# Reading a Nanobody Interface, Mutation by Mutation

The target was a metal-dependent transcriptional regulator from bacteria; the sequence shown may be only one domain of it. The binder was a nanobody, a single antibody domain that meets its target mainly through three loops, CDR1, CDR2 and CDR3. Residues are numbered sequentially along each chain as shown.

Target sequence: MSLRYSGENYLKAILLLHQRQGKVREADIAASLKISRPSVSNMVKKLVKKDYVAVLDNDVCLTERGFEAANRLYGRFSVIQIFLIRFLGIPAETARLDAGAMEHVVSDRTFEALQKFVKRNGGVTADDLISYQALDKR

Starting nanobody sequence: QVQLVETGGGLVQAGGSLRLSCATSGFLIRYAPVGWYRQAPGKERELVASIIGVDLEAYADSVKGRFTISRDNAKNTISLEMNSLKPDDTAVYYCNIVYPYGKEPENWGQGTQVTVSS

Both the structures and the binding outcomes described here were computed; none was measured in the laboratory.

## The site before any mutation

The modelled site was mostly helical, with a short loop at target residues Gly123 to Thr125. It mixed greasy side chains (Leu15, Phe67, Tyr74, Phe77, Val79) with charged and polar ones (Arg20, Glu64, Glu68, Gln115, Lys119).

In the starting design, CDR1 lay along one side. Binder Phe27 and Leu28 packed on target Phe67 and Glu64, while Pro33 packed on target Asn71 and Tyr74. In CDR2, binder Asp55 formed a salt bridge with target Lys119, and Leu56 sat among target Val79, Gln115, Val118 and Lys119. Ala58 packed on target Val124. In CDR3, binder Tyr99 covered target Leu15 and Gln19, and Tyr101 packed on target Lys12 and Tyr74.

Each design below was compared with the working design, the best one so far. Mutations were carried forward only when they improved on it.

## Isoleucine in place of Leu28, glycine in place of Val54, threonine in place of Tyr99

This design scored below the starting design, which remained the working design. Binder Ile28 still packed on target Glu64. Gly54 lost the backbone hydrogen bond that Val54 had made to target Gln115, and Thr99 lost Tyr99's packing on target Leu15. The smaller side chain at 99 probably covered less of the surface, but the three mutations came together and their effects cannot be separated.

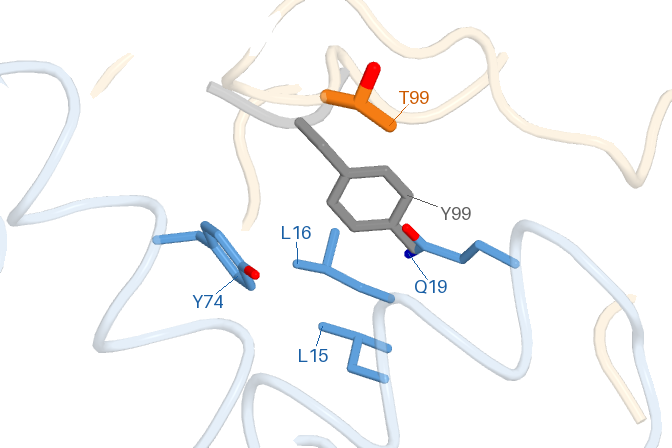
Threonine in place of binder Tyr99, near target Leu15, Leu16, Gln19 and Tyr74; the old side chain is gray, the new one orange and the target's residues blue. These views use one predicted model apiece and draw its polar contacts as dashes; the text goes by what most predictions agree on, which may be fewer bonds.

## Proline in place of Leu28, aspartate in place of Val54, leucine in place of Tyr99

This design scored level with the starting design, so nothing was carried forward. Binder Pro28 touched target Phe67 as well as Glu64. Asp54 kept the backbone hydrogen bond to target Gln115 and added one from its side chain. Leu99 kept target Gln19 but lost Leu15. The gains may have offset that loss, though the contacts cannot prove it.

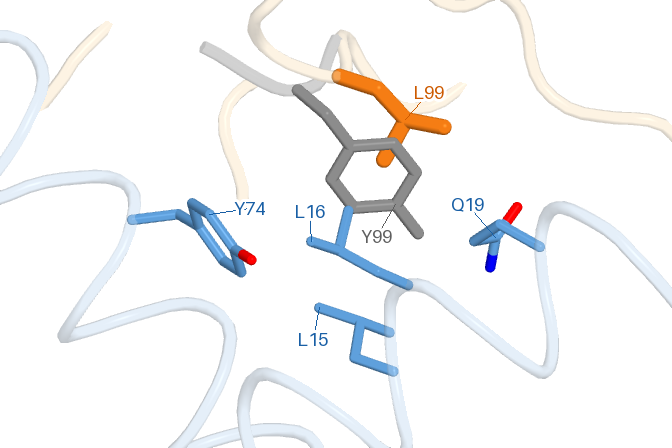
Leucine in place of binder Tyr99, near target Leu15, Leu16, Gln19 and Tyr74.

## Serine in place of Leu56, tyrosine in place of Ala58

The predicted score fell far below that of the working design, still the starting one. Binder Leu56 had packed on four target residues, and Ala58 on Val124. With both replaced, the model could not place the nanobody reliably, so there were no trustworthy new contacts to compare. Serine is small and polar and tyrosine is bulky; either change, or both, could have been responsible.

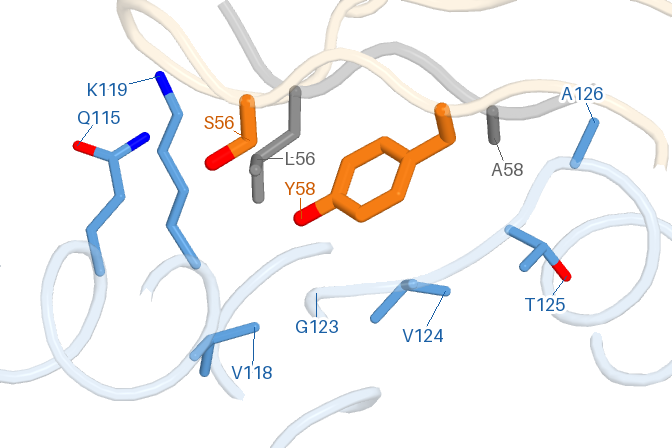
Serine in place of binder Leu56 and tyrosine in place of Ala58, near target Gln115, Val118, Lys119, Gly123, Val124, Thr125 and Ala126.

## Isoleucine in place of Tyr99

On its own, this mutation scored below the starting design and was not kept. Binder Tyr99 had packed on target Leu15 and Gln19; Ile99 held only Gln19. Isoleucine is smaller than tyrosine and has no aromatic ring, so reduced coverage is a plausible reason in this setting.

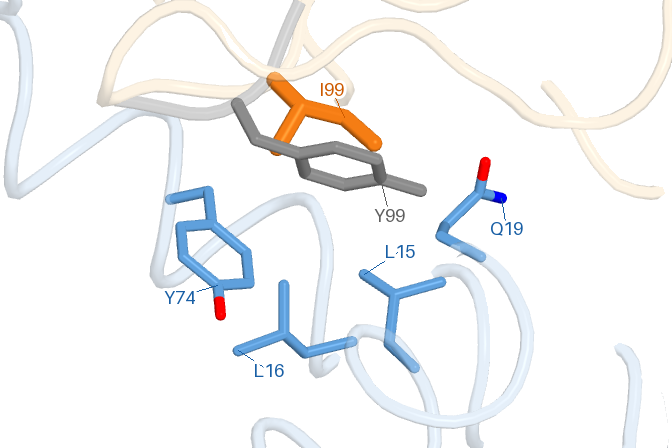
Isoleucine in place of binder Tyr99, near target Leu15, Leu16, Gln19 and Tyr74.

## Leucine in place of Ala58, alanine in place of Glu106

This design scored above the starting design, and both mutations were carried forward. Binder Ala58 had reached only target Val124; Leu58 packed on Val124, Thr125, Ala126 and Leu129. At 106, in CDR3, alanine still packed on target Arg20, as glutamate had. The larger greasy side chain at 58 probably helped by covering more nonpolar surface, but the contribution of Ala106 was never isolated.

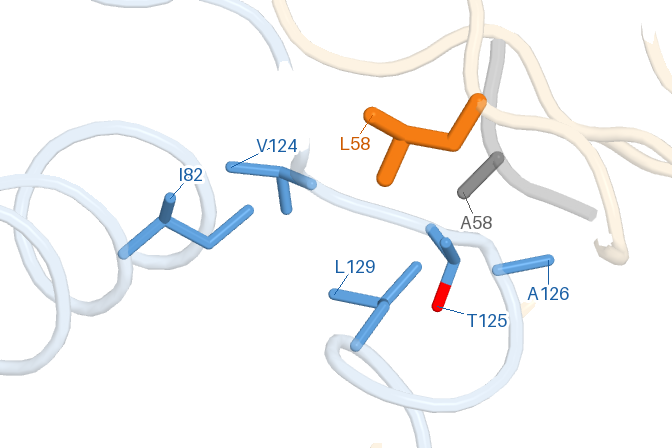
Leucine in place of binder Ala58, near target Ile82, Val124, Thr125, Ala126 and Leu129.

## Asparagine in place of Pro33

This single mutation scored far above the working design and became part of it. Binder Pro33 had packed on target Tyr74. Asn33 gave up that contact and made a hydrogen bond to target Ser78. Backbone hydrogen bonds also appeared elsewhere, from binder Gly26 to target His18 and between binder Gly102 and target Gln133. A polar side chain facing a serine is a likely part of the gain, with those other new bonds perhaps adding to it.

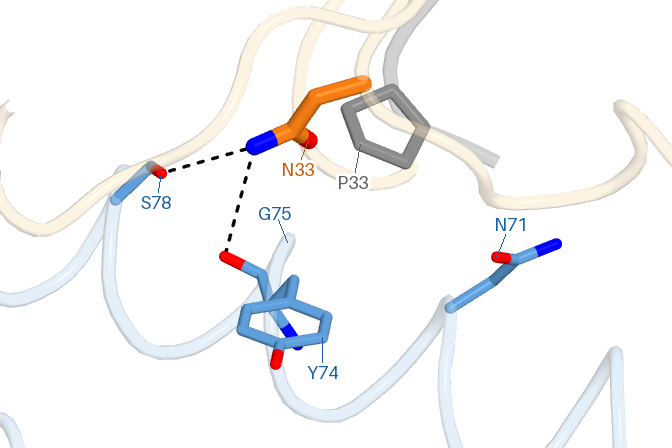
Asparagine in place of binder Pro33, near target Asn71, Tyr74, Gly75 and Ser78.

## Phenylalanine in place of Leu28, lysine in place of Arg30, glutamate in place of Tyr31

Here the score was level with the working design, which stayed unchanged. Binder Phe28 packed on target Glu64 and Phe67, and Lys30 preserved Arg30's salt bridge with Glu68. Glu31 still touched target Arg72 but brought a negative charge close to Glu68. That repulsion may have cancelled gains elsewhere; the combined result cannot settle it.

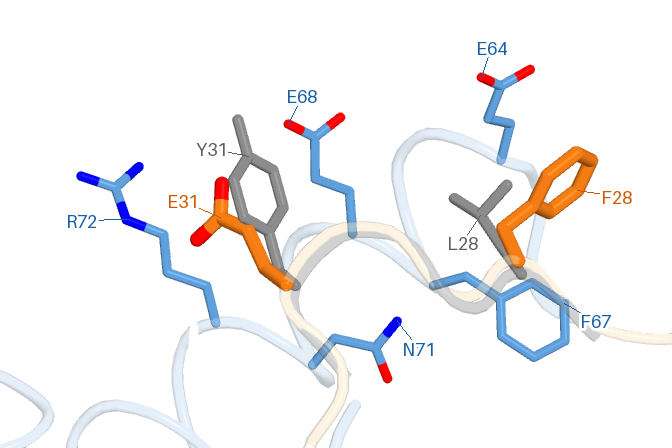
Phenylalanine in place of binder Leu28 and glutamate in place of Tyr31, near target Glu64, Phe67, Glu68, Asn71 and Arg72.

## Isoleucine in place of Ser50, leucine in place of Val54, isoleucine in place of Tyr99

This design scored above the working design, and all three mutations were carried forward. Binder Ser50 had hardly met target Leu129, whereas Ile50 packed on it. Leu54 kept the backbone hydrogen bond to target Gln115 and packed on Phe111, Glu112 and Gln115. Ile99 packed on target Leu15, Leu16, Gln19 and Tyr74, although it lost Tyr99's hydrogen bond to Gln19.

Isoleucine at 99 had scored below when tested alone in the starting design. Its wider contacts here suggest that its value depends on its surroundings, but the group result does not show that it helped.

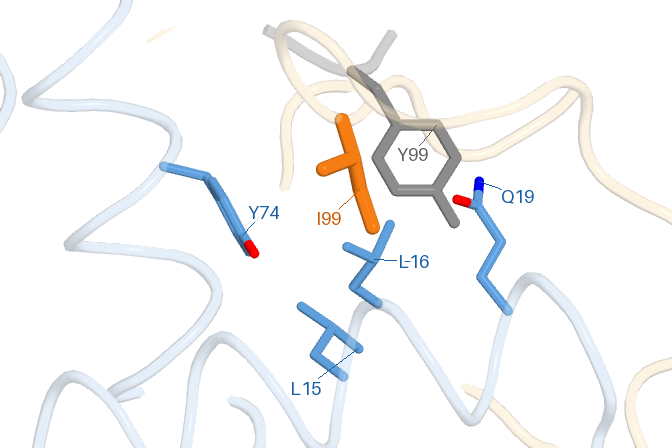
Isoleucine in place of binder Tyr99, near target Leu15, Leu16, Gln19 and Tyr74.

## Isoleucine in place of Leu28, glutamate in place of Lys103, serine in place of Pro105

The outcome was a score below the working design, so all three mutations were dropped. Binder Ile28 kept target Glu64 but lost Phe67, Glu68 and a backbone hydrogen bond to Asn71. Glu103 formed a salt bridge with target Arg20, where Lys103 had placed a like charge, and Ser105 exchanged packing on Gln19 for a hydrogen bond. The thinner CDR1 contact may have outweighed the better charge match.

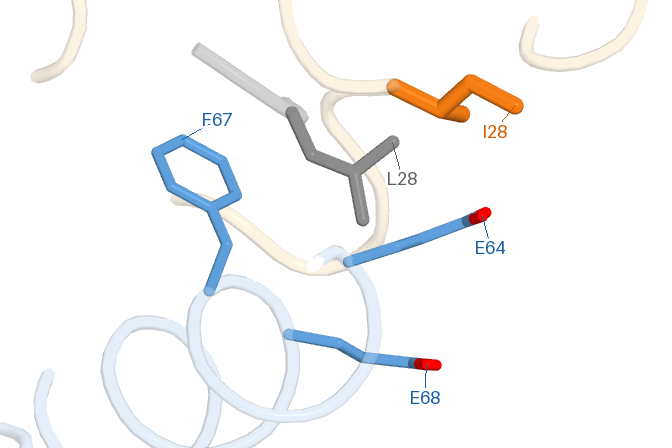
Isoleucine in place of binder Leu28, near target Glu64, Phe67 and Glu68.

## Alanine in place of Leu56

This single mutation scored far below the working design and was rejected. Binder Leu56 had packed on target Gln115 and Lys119; Ala56 only grazed Gln115. Some CDR1 contacts also went, including binder Phe27's packing on target Leu15. Alanine was probably too small to fill leucine's place.

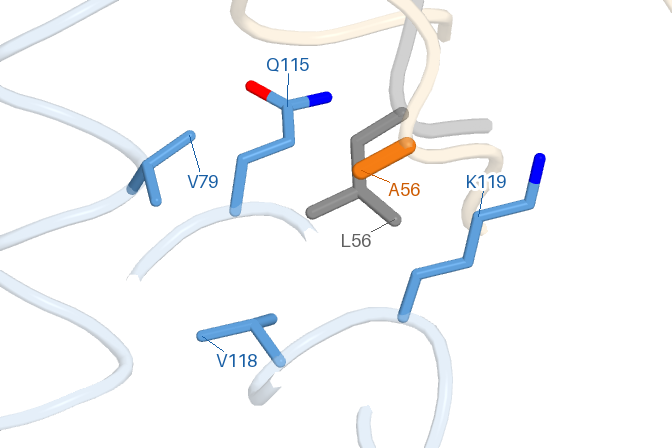
Alanine in place of binder Leu56, near target Val79, Gln115, Val118 and Lys119.

## Asparagine in place of Leu56

Again the score dropped far below the working design, which was left as it was. Binder Asn56 packed on target Val79 and Gln115 and even gained a hydrogen bond to Gln115, but it lost Lys119, and the whole nanobody shifted. A polar side chain seems a poor substitute for leucine's greasy bulk here, even with an added hydrogen bond.

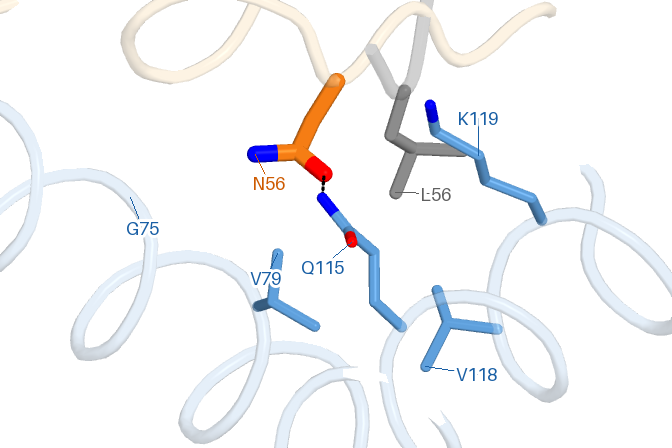
Asparagine in place of binder Leu56, near target Gly75, Val79, Gln115, Val118 and Lys119.

## Asparagine in place of Asp55

The working design was retained, because this mutation scored far below it. Binder Asn55 kept Asp55's hydrogen bond to target Gln115 but lost the salt bridge with Lys119. Asparagine is close to aspartate in size but carries no charge, so the missing negative charge is the likeliest reason. Some CDR1 contacts with target His18 and Leu15 disappeared as well.

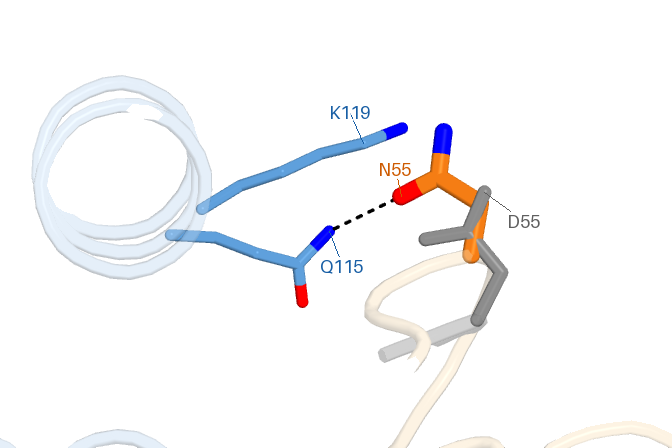
Asparagine in place of binder Asp55, near target Gln115 and Lys119.

## Leucine in place of Phe27, proline in place of Gly53, isoleucine in place of Tyr101

Together these mutations scored far below the working design, and none was kept. Binder Phe27 had packed on target Leu15, His18, Gln19 and Phe67; Leu27 held no lasting contact. Tyr101 had packed on target Phe77, Arg96, Gln133 and Asp136 and hydrogen-bonded to Gln81, while Ile101 reached only Leu16. The nanobody also shifted. Losing two aromatic side chains may explain much of the drop, but Pro53 could have contributed.

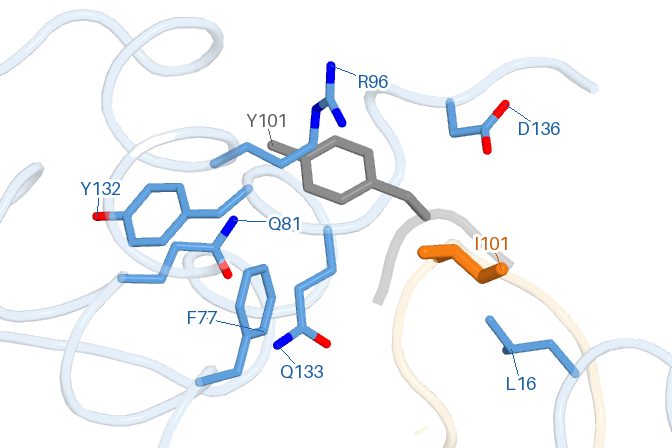
Isoleucine in place of binder Tyr101, near target Leu16, Phe77, Gln81, Arg96, Tyr132, Gln133 and Asp136.

## Threonine in place of Ala32, isoleucine in place of Leu54, leucine in place of Ile99

This design too scored far below the working design, which did not change. Binder Thr32 still packed on target Asn71. Ile54 kept the backbone hydrogen bond to Gln115 but lost its side-chain packing there and on Phe111 and Glu112. Leu99 kept only Gln19. Both isoleucine and leucine are greasy, so the difference may lie in how their shapes fit; which swap mattered most is unknown.

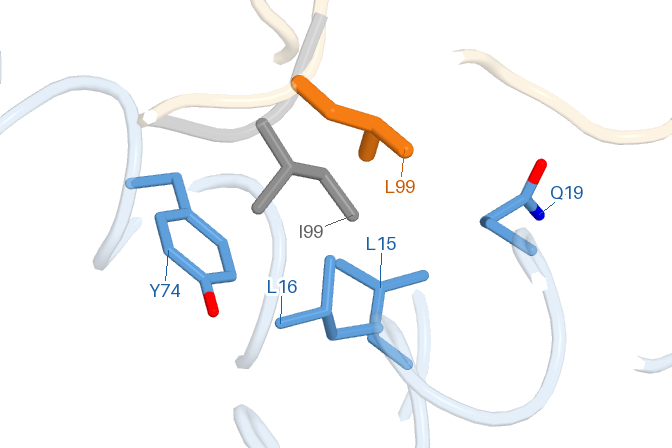
Leucine in place of binder Ile99, near target Leu15, Leu16, Gln19 and Tyr74.

## Methionine in place of Leu54, phenylalanine in place of Tyr101

The pair scored far below the working design and was set aside. Binder Met54 lost all of Leu54's steady contacts. Phe101 moved to a different group of target residues, Gln81, Ile82, Ile85 and Leu129, and gave up the side-chain hydrogen bond to Gln81. Phenylalanine lacks tyrosine's hydroxyl, which may have mattered, but the change at 54 obscures its share.

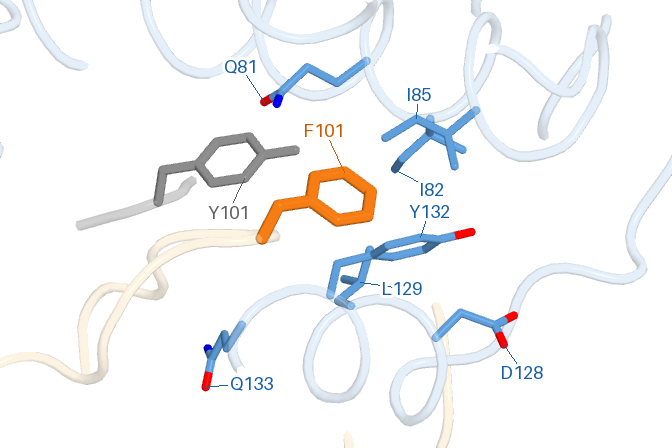
Phenylalanine in place of binder Tyr101, with the old binder laid onto the new pose, near target Gln81, Ile82, Ile85, Asp128, Leu129, Tyr132 and Gln133.

## Tyrosine in place of Phe27, tryptophan in place of Asn33, arginine in place of Tyr101

With these mutations the score was far below the working design, and none was adopted. The nanobody settled in a different position. Binder Tyr27 kept only target Gln19. Trp33 packed on target Tyr74, Ser78 and Leu129 but lost Asn33's hydrogen bond to Ser78. Arg101 met target Asp136, yet also lay against Arg20, a like charge. Tryptophan's bulk may have helped displace the binder, though the other two changes could have done so too.

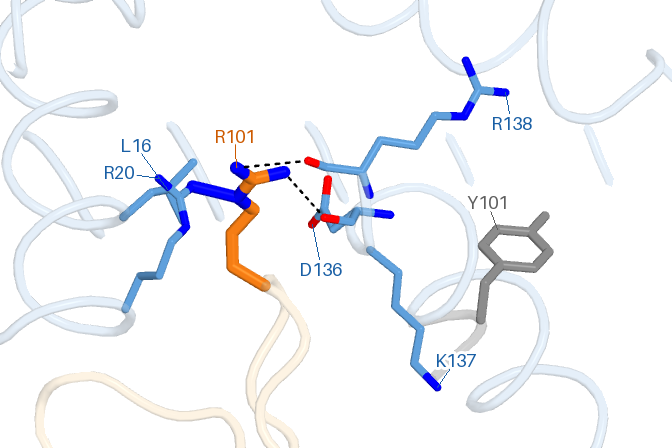
Arginine in place of binder Tyr101, with the old binder laid onto the new pose, near target Leu16, Arg20, Asp136, Lys137 and Arg138.

## The best design overall

The best design was the one that gained Ile50, Leu54 and Ile99 on top of Asn33, Leu58 and Ala106. It scored far above the starting design, and its interface was predicted with confidence.

Best nanobody sequence: QVQLVETGGGLVQAGGSLRLSCATSGFLIRYANVGWYRQAPGKERELVAIIIGLDLELYADSVKGRFTISRDNAKNTISLEMNSLKPDDTAVYYCNIVIPYGKEPANWGQGTQVTVSS

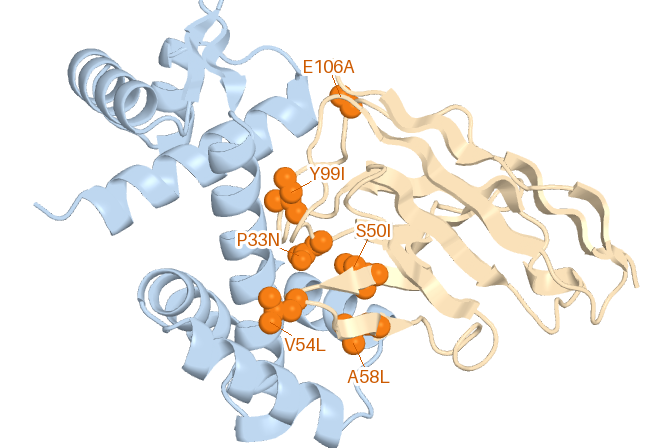
The whole complex, with the target pale blue, the nanobody pale orange and the side chains that differ from the start shown as orange spheres.

## What this target wants from a binder

The predictions favored a CDR2 that combines one negative charge with well-fitted greasy side chains. The clearest evidence concerns binder Asp55 and Leu56. Position 55 favored a negative charge facing target Lys119; neutral asparagine was not enough. Position 56 favored leucine beside target Gln115 and Lys119. Alanine and asparagine each failed there alone, and serine fared badly in a pair.

Position 33 favored asparagine, within reach of target Ser78, over proline. Tryptophan there is best avoided, though it was tested only alongside other mutations.

Other lessons are less certain. Leucine at 58 suited the patch around target Val124 and Leu129, while tyrosine appeared in a failed pair. At 54, leucine belonged to an improved design, whereas glycine, isoleucine and methionine appeared in poorer ones; aspartate was in a design that held level. Isoleucine at 50 looked useful beside target Leu129 but was never tested alone.

In CDR1, the predictions favored keeping Phe27, and Leu28 remained a sound choice, with proline and phenylalanine tolerated in mixed designs. In CDR3, Tyr101 was worth keeping: isoleucine, phenylalanine and arginine all appeared in much poorer designs. Position 99 depended on context, since isoleucine hurt the starting design but belonged to the best one.

The broad advice is to keep the charge at 55 and the greasy bulk at 56, place a modest polar group at 33, and be wary of swaps that preserve a contact or two while loosening the rest of the interface.